Target, the arsenical resistance operon repressor ArsR: MAEIDILKSLADETRLRIVKFLVDGEKCVCEIFPHVKRTQSTVSIHLGNLEKAGVLRSRREGKKIFYKINDIRISKLIKLLDEKK

Starting design, a 92-residue minibinder: MSKKLLKRVERMADNVEEEFEKGTDEDGVEIADVVEMIESVSDKDMLNIIMAAFRIPFEEEGPSEKEIRELGKEFLKLLKEKIAKYKARKNQ

Computed backbone of the complex, before any changes:
Amino acid sequence: MAEIDILKSLADETRLRIVKFLVDGEKCVCEIFPHVKRTQSTVSIHLGNLEKAGVLRSRREGKKIFYKINDIRISKLIKLLDEKK
Amino acid sequence: MSKKLLKRVERMADNVEEEFEKGTDEDGVEIADVVEMIESVSDKDMLNIIMAAFRIPFEEEGPSEKEIRELGKEFLKLLKEKIAKYKARKNQ
Repeated sequence: MAEIDILKSLADETRLRIVKFLVDGEKCVCEIFPHVKRTQSTVSIHLGNLEKAGVLRSRREGKKIFYKINDIRISKLIKLLDEKK
Repeated sequence: MSKKLLKRVERMADNVEEEFEKGTDEDGVEIADVVEMIESVSDKDMLNIIMAAFRIPFEEEGPSEKEIRELGKEFLKLLKEKIAKYKARKNQ
């Protein structure tokens, strides 16, 4: 997966919020929706775009869909952009 | 520029220094791998990501677009300086 596609997909506030939420591990879509102040349809589009770019990977378990960060380097990049307390 | 924004940039700068000092984190990801990723894109692309990160704590009323861009440019300059220092140390 090209790093350009990955990094360009992160240049959006909503997508970056989603990825930051997933730094701690895999989340169900049911947990992602209330975390982000956007419609469920909008969030679903962003999740699809992030998966297509190789940032996230999904899996289905029953009726639930889970997402996690696909490329661990992204987690480190997110930490680099964070702020020290 | 507001005191809050300046202080936030300072905390982000401190965090950058800390992450570079760590090098490899517990997940086995070396800072060198992240540096290669950052350098694979243009300054414009990296600035856009930094600007998006600056917006995240503000849900409705945040810094102006001008403030976000100015802060983003300053942080990008600092990030590039840290990368350069990291590479210089690694060659010694």

The site was mainly helical. Binder helix 1 lay along target residues Lys76 to Lys84, helix 2 met target Glu3, Leu7, Arg73, Lys76 and Leu77, and helix 3 followed target Leu7 to Arg17. All structures and binding changes were computed, and none was confirmed by measurement. Each trial made one binder swap in the template, the best design up to that point.

## Trial 1: Ile56Leu

Ile56, in helix 3, rested against target Leu16 and Arg17, with a backbone hydrogen bond to the latter. Under Ile56Leu, predicted binding was essentially unaffected, and the template stood. Leucine kept these contacts and added target Glu13, suggesting that either isomer fitted.

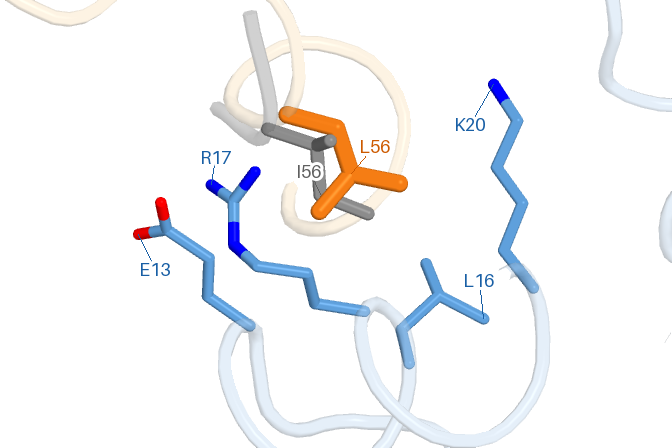
Ile56Leu, with the old side chain in gray, the new in orange, and target Glu13, Leu16, Arg17 and Lys20 in blue. In every panel, a dashed line is a polar contact in that particular model; a bond that most other predictions lack is treated as absent in the text.

## Trial 2: Ile49Val

Ile49, in helix 3, sat on target Leu7, Leu10 and Ala11. With Ile49Val, predicted affinity improved, and this design became the template. Valine held the same three partners with one carbon fewer, while binder Met46 gained contact with target Leu81 and binder Glu19 with target Lys79. The smaller side chain may have let neighbouring surfaces settle together.

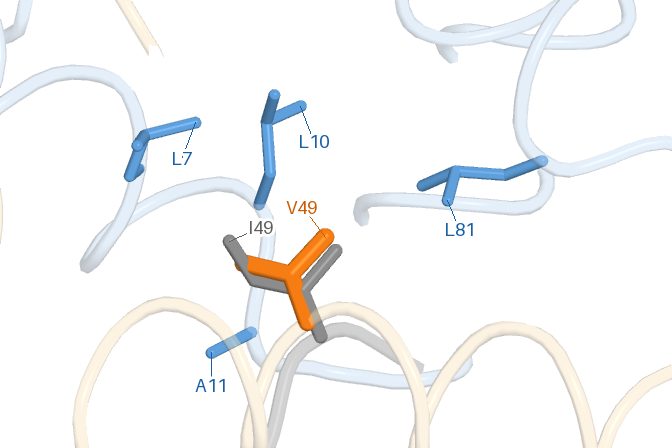
Ile49Val beside target Leu7, Leu10, Ala11 and Leu81.

## Trial 3: Ala52Thr

Ala52, in helix 3, touched target Ala11 and Asp12. Ala52Thr neither raised nor lowered modelled affinity appreciably and was not kept. Threonine also reached target Glu13 and Leu16, but binder Asn15 lost some of its contacts, perhaps offsetting the gain.

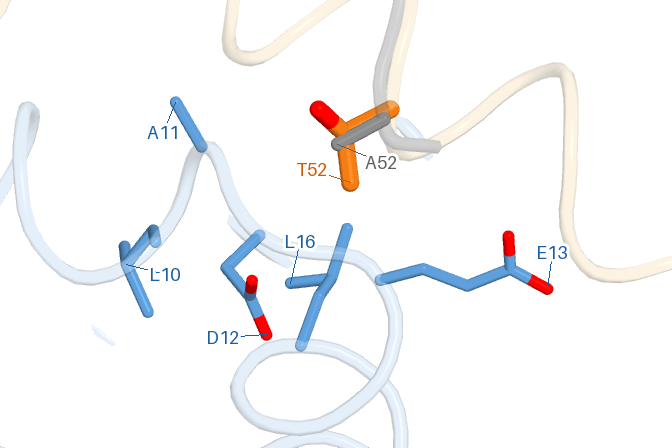
Ala52Thr with target residues Leu10 to Glu13 and Leu16.

## Trial 4: Arg55Lys

Arg55, in helix 3, leaned on target Glu13. Under Arg55Lys, the computed interaction was about as favourable as before, so arginine stayed. Lysine met the same glutamate, and either long, positive side chain seemed to suit this acidic neighbour.

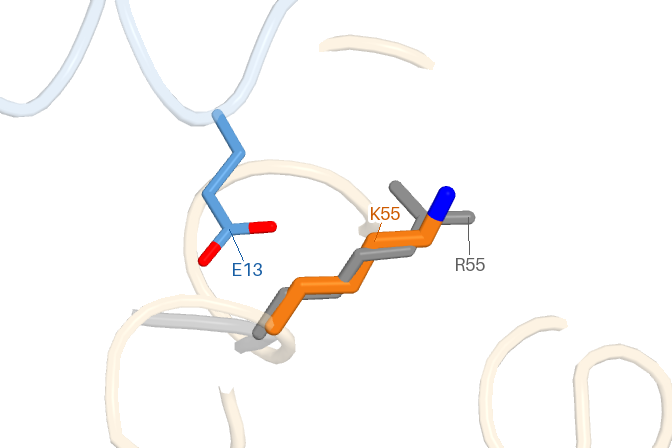
Arg55Lys next to target Glu13.

## Trial 5: Val34Trp

Val34, in helix 2, nestled against target Lys76 and Leu77. With Val34Trp, predicted affinity fell far below the template's, and the swap was dropped. Tryptophan touched target Lys76 and Leu80 but left Leu77, while helix 1 lost hydrogen bonds to the target backbone at Leu80 and Lys84. The large ring probably did not fit the valine's space and displaced nearby parts of the interface.

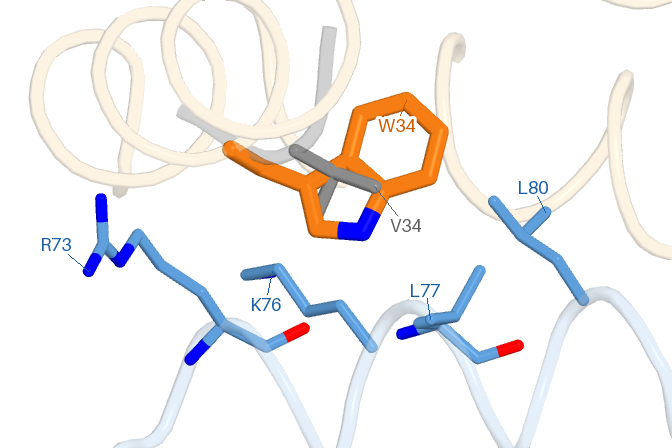
Val34Trp among target Arg73, Lys76, Leu77 and Leu80.

## Trial 6: Glu59Lys

In the template, loop residue Glu59 formed a salt bridge with target Arg17. The charge reversal Glu59Lys left modelled affinity about level and was not adopted. Lysine found no lasting partner, which suggested that the bridge had contributed little.

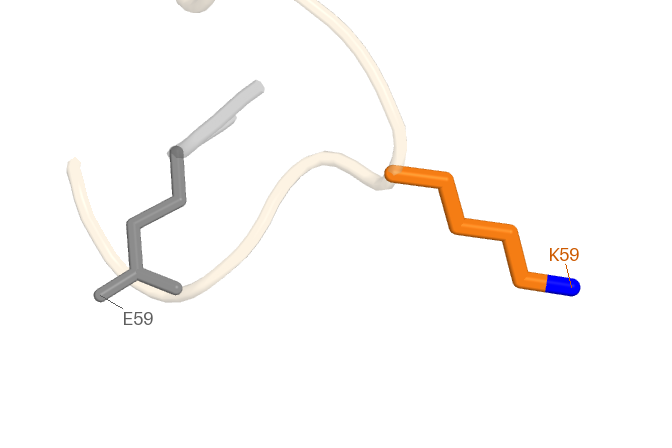
Glu59Lys, with the old binder laid onto the new pose and no target residue near enough to draw.

## Trial 7: Asn15Leu

Asn15, in helix 1, hydrogen-bonded to the target backbone at Lys79, Leu80 and Asp82 and lay against target Asp82 to Lys84. Under Asn15Leu, predicted binding was largely unaffected, and the template stood. Leucine kept only a contact with target Glu83, and binder Arg11 lost its salt bridge to that residue. The contacts did not explain why these losses cost so little.

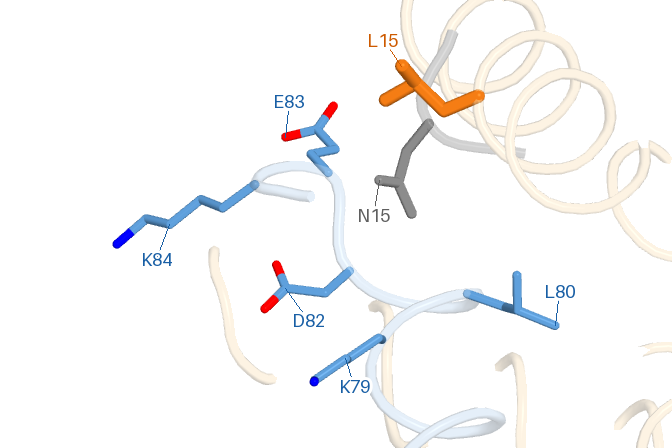
Asn15Leu with target Lys79, Leu80 and Asp82 to Lys84.

## Trial 8: Ala53Tyr

Ala53, in helix 3, only grazed target Leu16 and Leu81. Ala53Tyr retained the template's predicted affinity and was not carried forward. Tyrosine pressed on both leucines and hydrogen-bonded to target Asp82, but binder Met46 lost target Leu81. One contact may simply have replaced another.

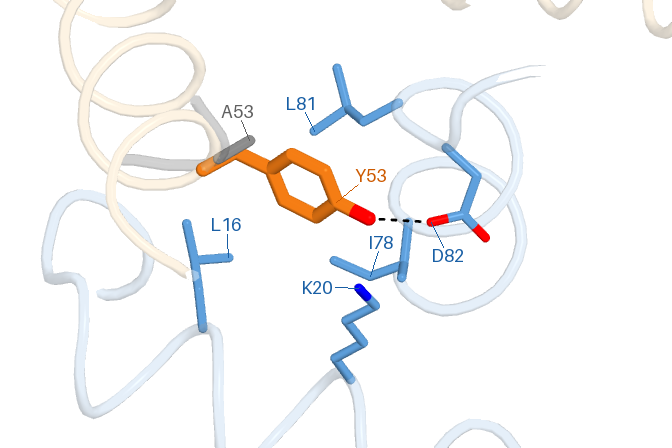
Ala53Tyr among target Leu16, Lys20, Ile78, Leu81 and Asp82.

## Trial 9: Phe75Met

Phe75, in helix 4, brushed target Leu80 and Leu81. Phe75Met moved computed affinity neither clearly up nor down, so phenylalanine remained. Methionine made no persistent target contact, consistent with a peripheral position.

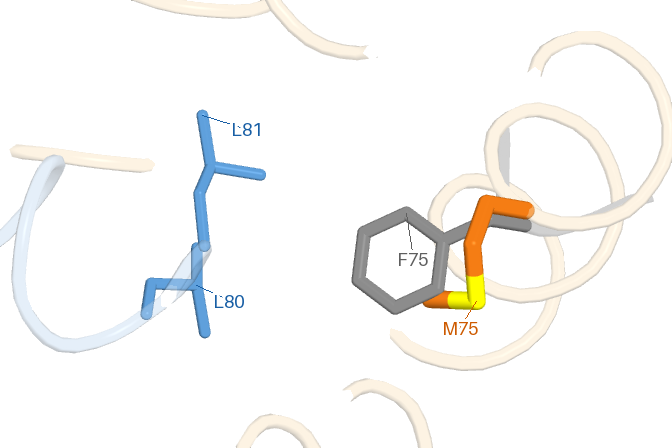
Phe75Met near target Leu80 and Leu81.

## Trial 10: Asn15Arg

Asn15 still held the target backbone at Lys79, Leu80 and Asp82. Under Asn15Arg, binding was predicted to be much the same, and the template was unchanged. Arginine bonded to the backbone of target Asp82 and Glu83, plausibly standing in as a hydrogen-bond donor.

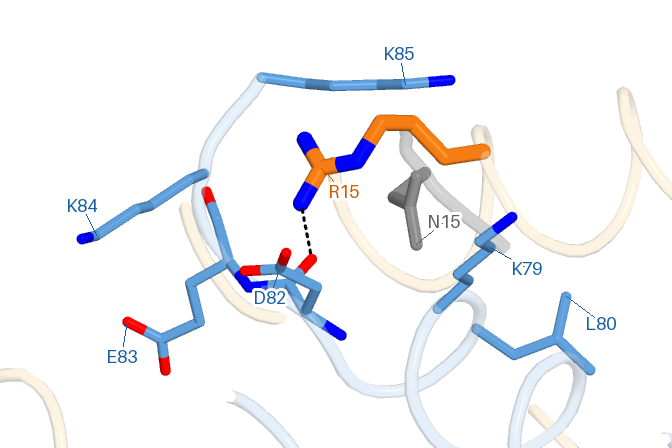
Asn15Arg with target Lys79, Leu80 and Asp82 to Lys85.

## Trial 11: Met46His

Met46, in helix 3, lay against target Leu81. With Met46His, predicted affinity diminished sharply, and the swap was discarded. Histidine lost that contact and only skimmed target Leu7 and Leu77. A rigid, polar ring was probably costly to place among these leucines.

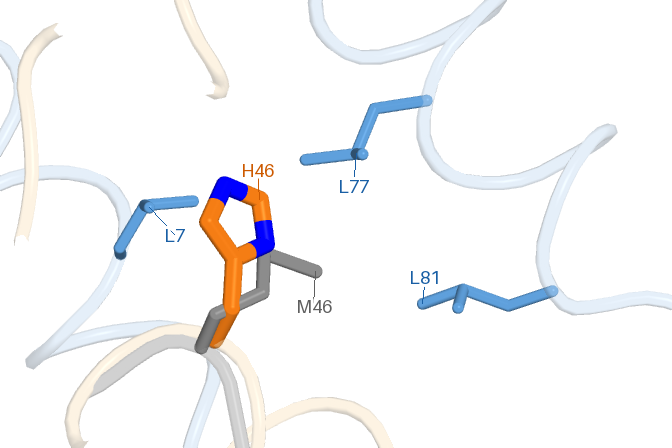
Met46His near target Leu7, Leu77 and Leu81.

## Trial 12: Val16Leu

Binder Val16, in helix 1, touched target Leu80. Val16Leu raised modelled affinity and joined Ile49Val in the template. Leucine kept the same partner, while binder Asp45 gained a salt bridge with target Lys8, and binder Met37 and Ile56 reached target Leu7 and Lys20, respectively. The longer side chain may have seated the whole binder more snugly.

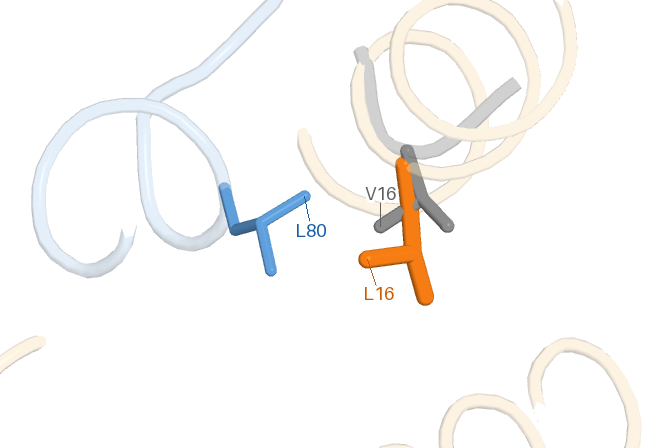
Val16Leu beside target Leu80.

## Trial 13: Asn15Phe

Asn15, now beside binder Leu16, had kept its hydrogen bonds to target Lys79, Leu80 and Asp82. Under Asn15Phe, the predicted interaction was disfavoured, so asparagine stayed. Phenylalanine made only glancing contact with target Lys79 and Leu80, and binder Arg11 and Asp14 lost contacts with target Lys84. Since leucine had shed the hydrogen bonds without clear cost, the ring's stiff bulk was the likelier cause.

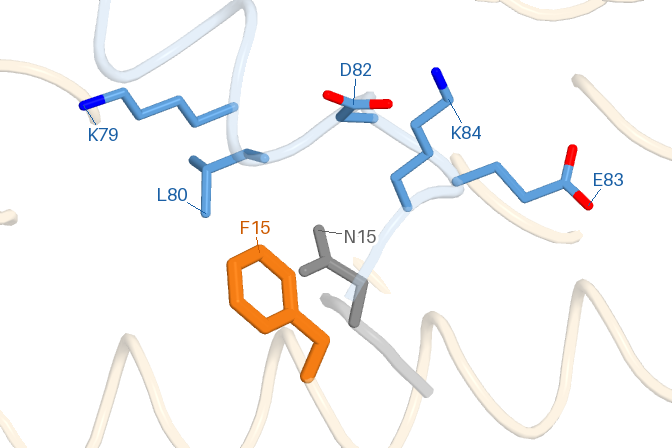
Asn15Phe with target Lys79, Leu80 and Asp82 to Lys84.

## Trial 14: Asp33Asn

Asp33, in helix 2, rested on target Arg73. With Asp33Asn, expected affinity was retained, and the template stood. Asparagine made the same contact, so the negative charge appeared dispensable.

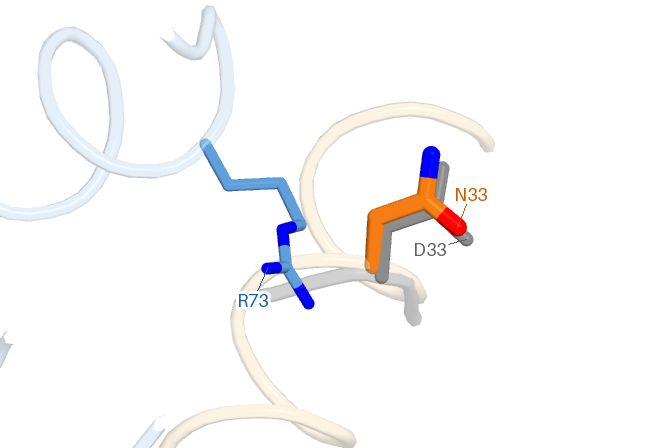
Asp33Asn next to target Arg73.

## Trial 15: Met46Val

In this template, Met46 had only faint contact with target Leu7, Leu77 and Leu81. Met46Val neither raised nor lowered predicted affinity noticeably and was not kept. Valine had no stable target contact, suggesting that histidine's earlier penalty came more from its polarity or shape than from removing methionine.

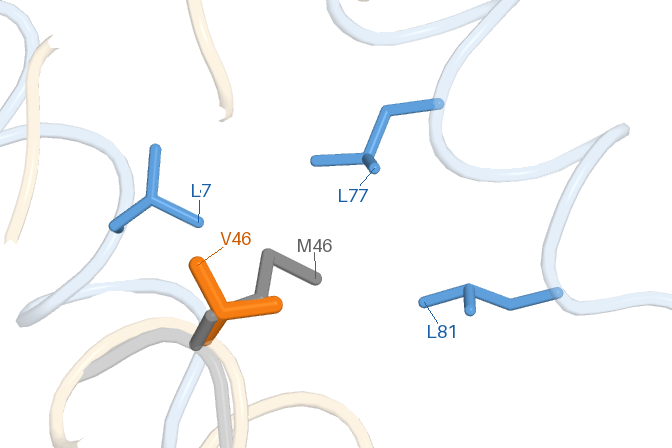
Met46Val near target Leu7, Leu77 and Leu81.

## Trial 16: Asn15Tyr

Asn15 linked helix 1 to the target backbone at Lys79, Leu80 and Asp82. Under Asn15Tyr, the modelled interaction was strongly disfavoured, and the swap was rejected. Tyrosine lay on target Lys79 and Leu80 and hydrogen-bonded to the former's backbone, but binder Arg11 and Asp14 again lost contacts with target Lys84. An aromatic ring probably fitted poorly beside this target loop, though the contacts did not explain why tyrosine fared worse than phenylalanine.

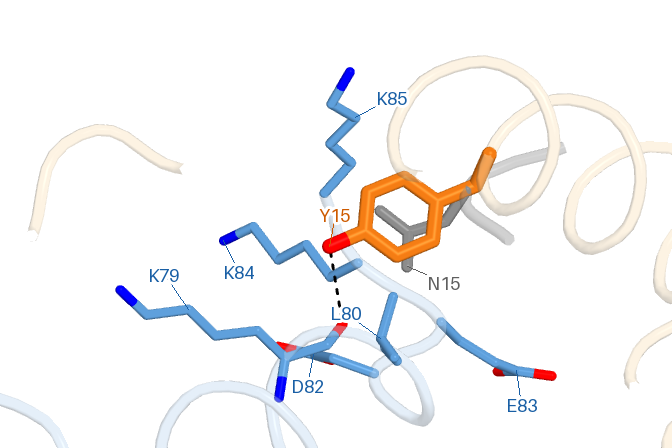
Asn15Tyr with target Lys79, Leu80 and Asp82 to Lys85.

## The resulting design

The best design carried Ile49Val + Val16Leu: MSKKLLKRVERMADNLEEEFEKGTDEDGVEIADVVEMIESVSDKDMLNVIMAAFRIPFEEEGPSEKEIRELGKEFLKLLKEKIAKYKARKNQ

It was predicted to bind far better than the starting design, and its interface was modelled with confidence.

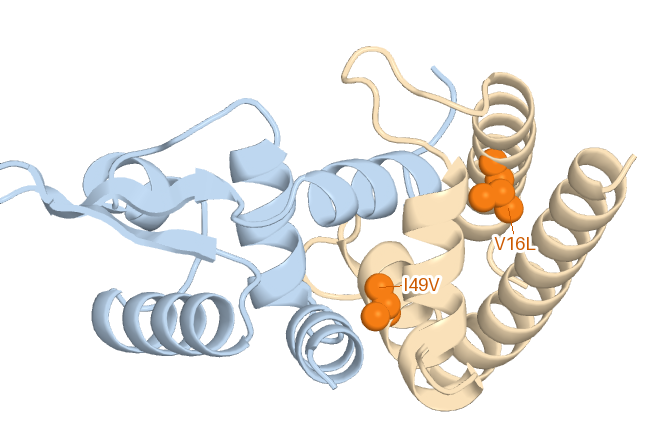
The whole final complex, with the target in pale blue, the binder in pale orange, and Ile49Val + Val16Leu as orange spheres.

The predictions favoured moderately sized aliphatic side chains against the target's leucines: binder Val49 on target Leu7, Leu10 and Ala11, binder Leu16 on target Leu80, and binder Val34 on target Lys76 and Leu77. Binder Met12, Met37, Ile38 and Val41 extended this hydrophobic face but were never varied. The same was true of the surrounding salt bridges, from binder Arg8 and Arg11 to target Glu83, binder Glu19 to target Lys76, and binder Asp45 to target Lys8.

On the binder, position 15 accepted asparagine, leucine or arginine, position 46 methionine or valine, and position 56 isoleucine or leucine. The swaps at 33, 52, 53, 55, 59 and 75 made little predicted difference, even where they added contacts. The predictions argued against tryptophan at 34, histidine at 46, and phenylalanine or tyrosine at 15.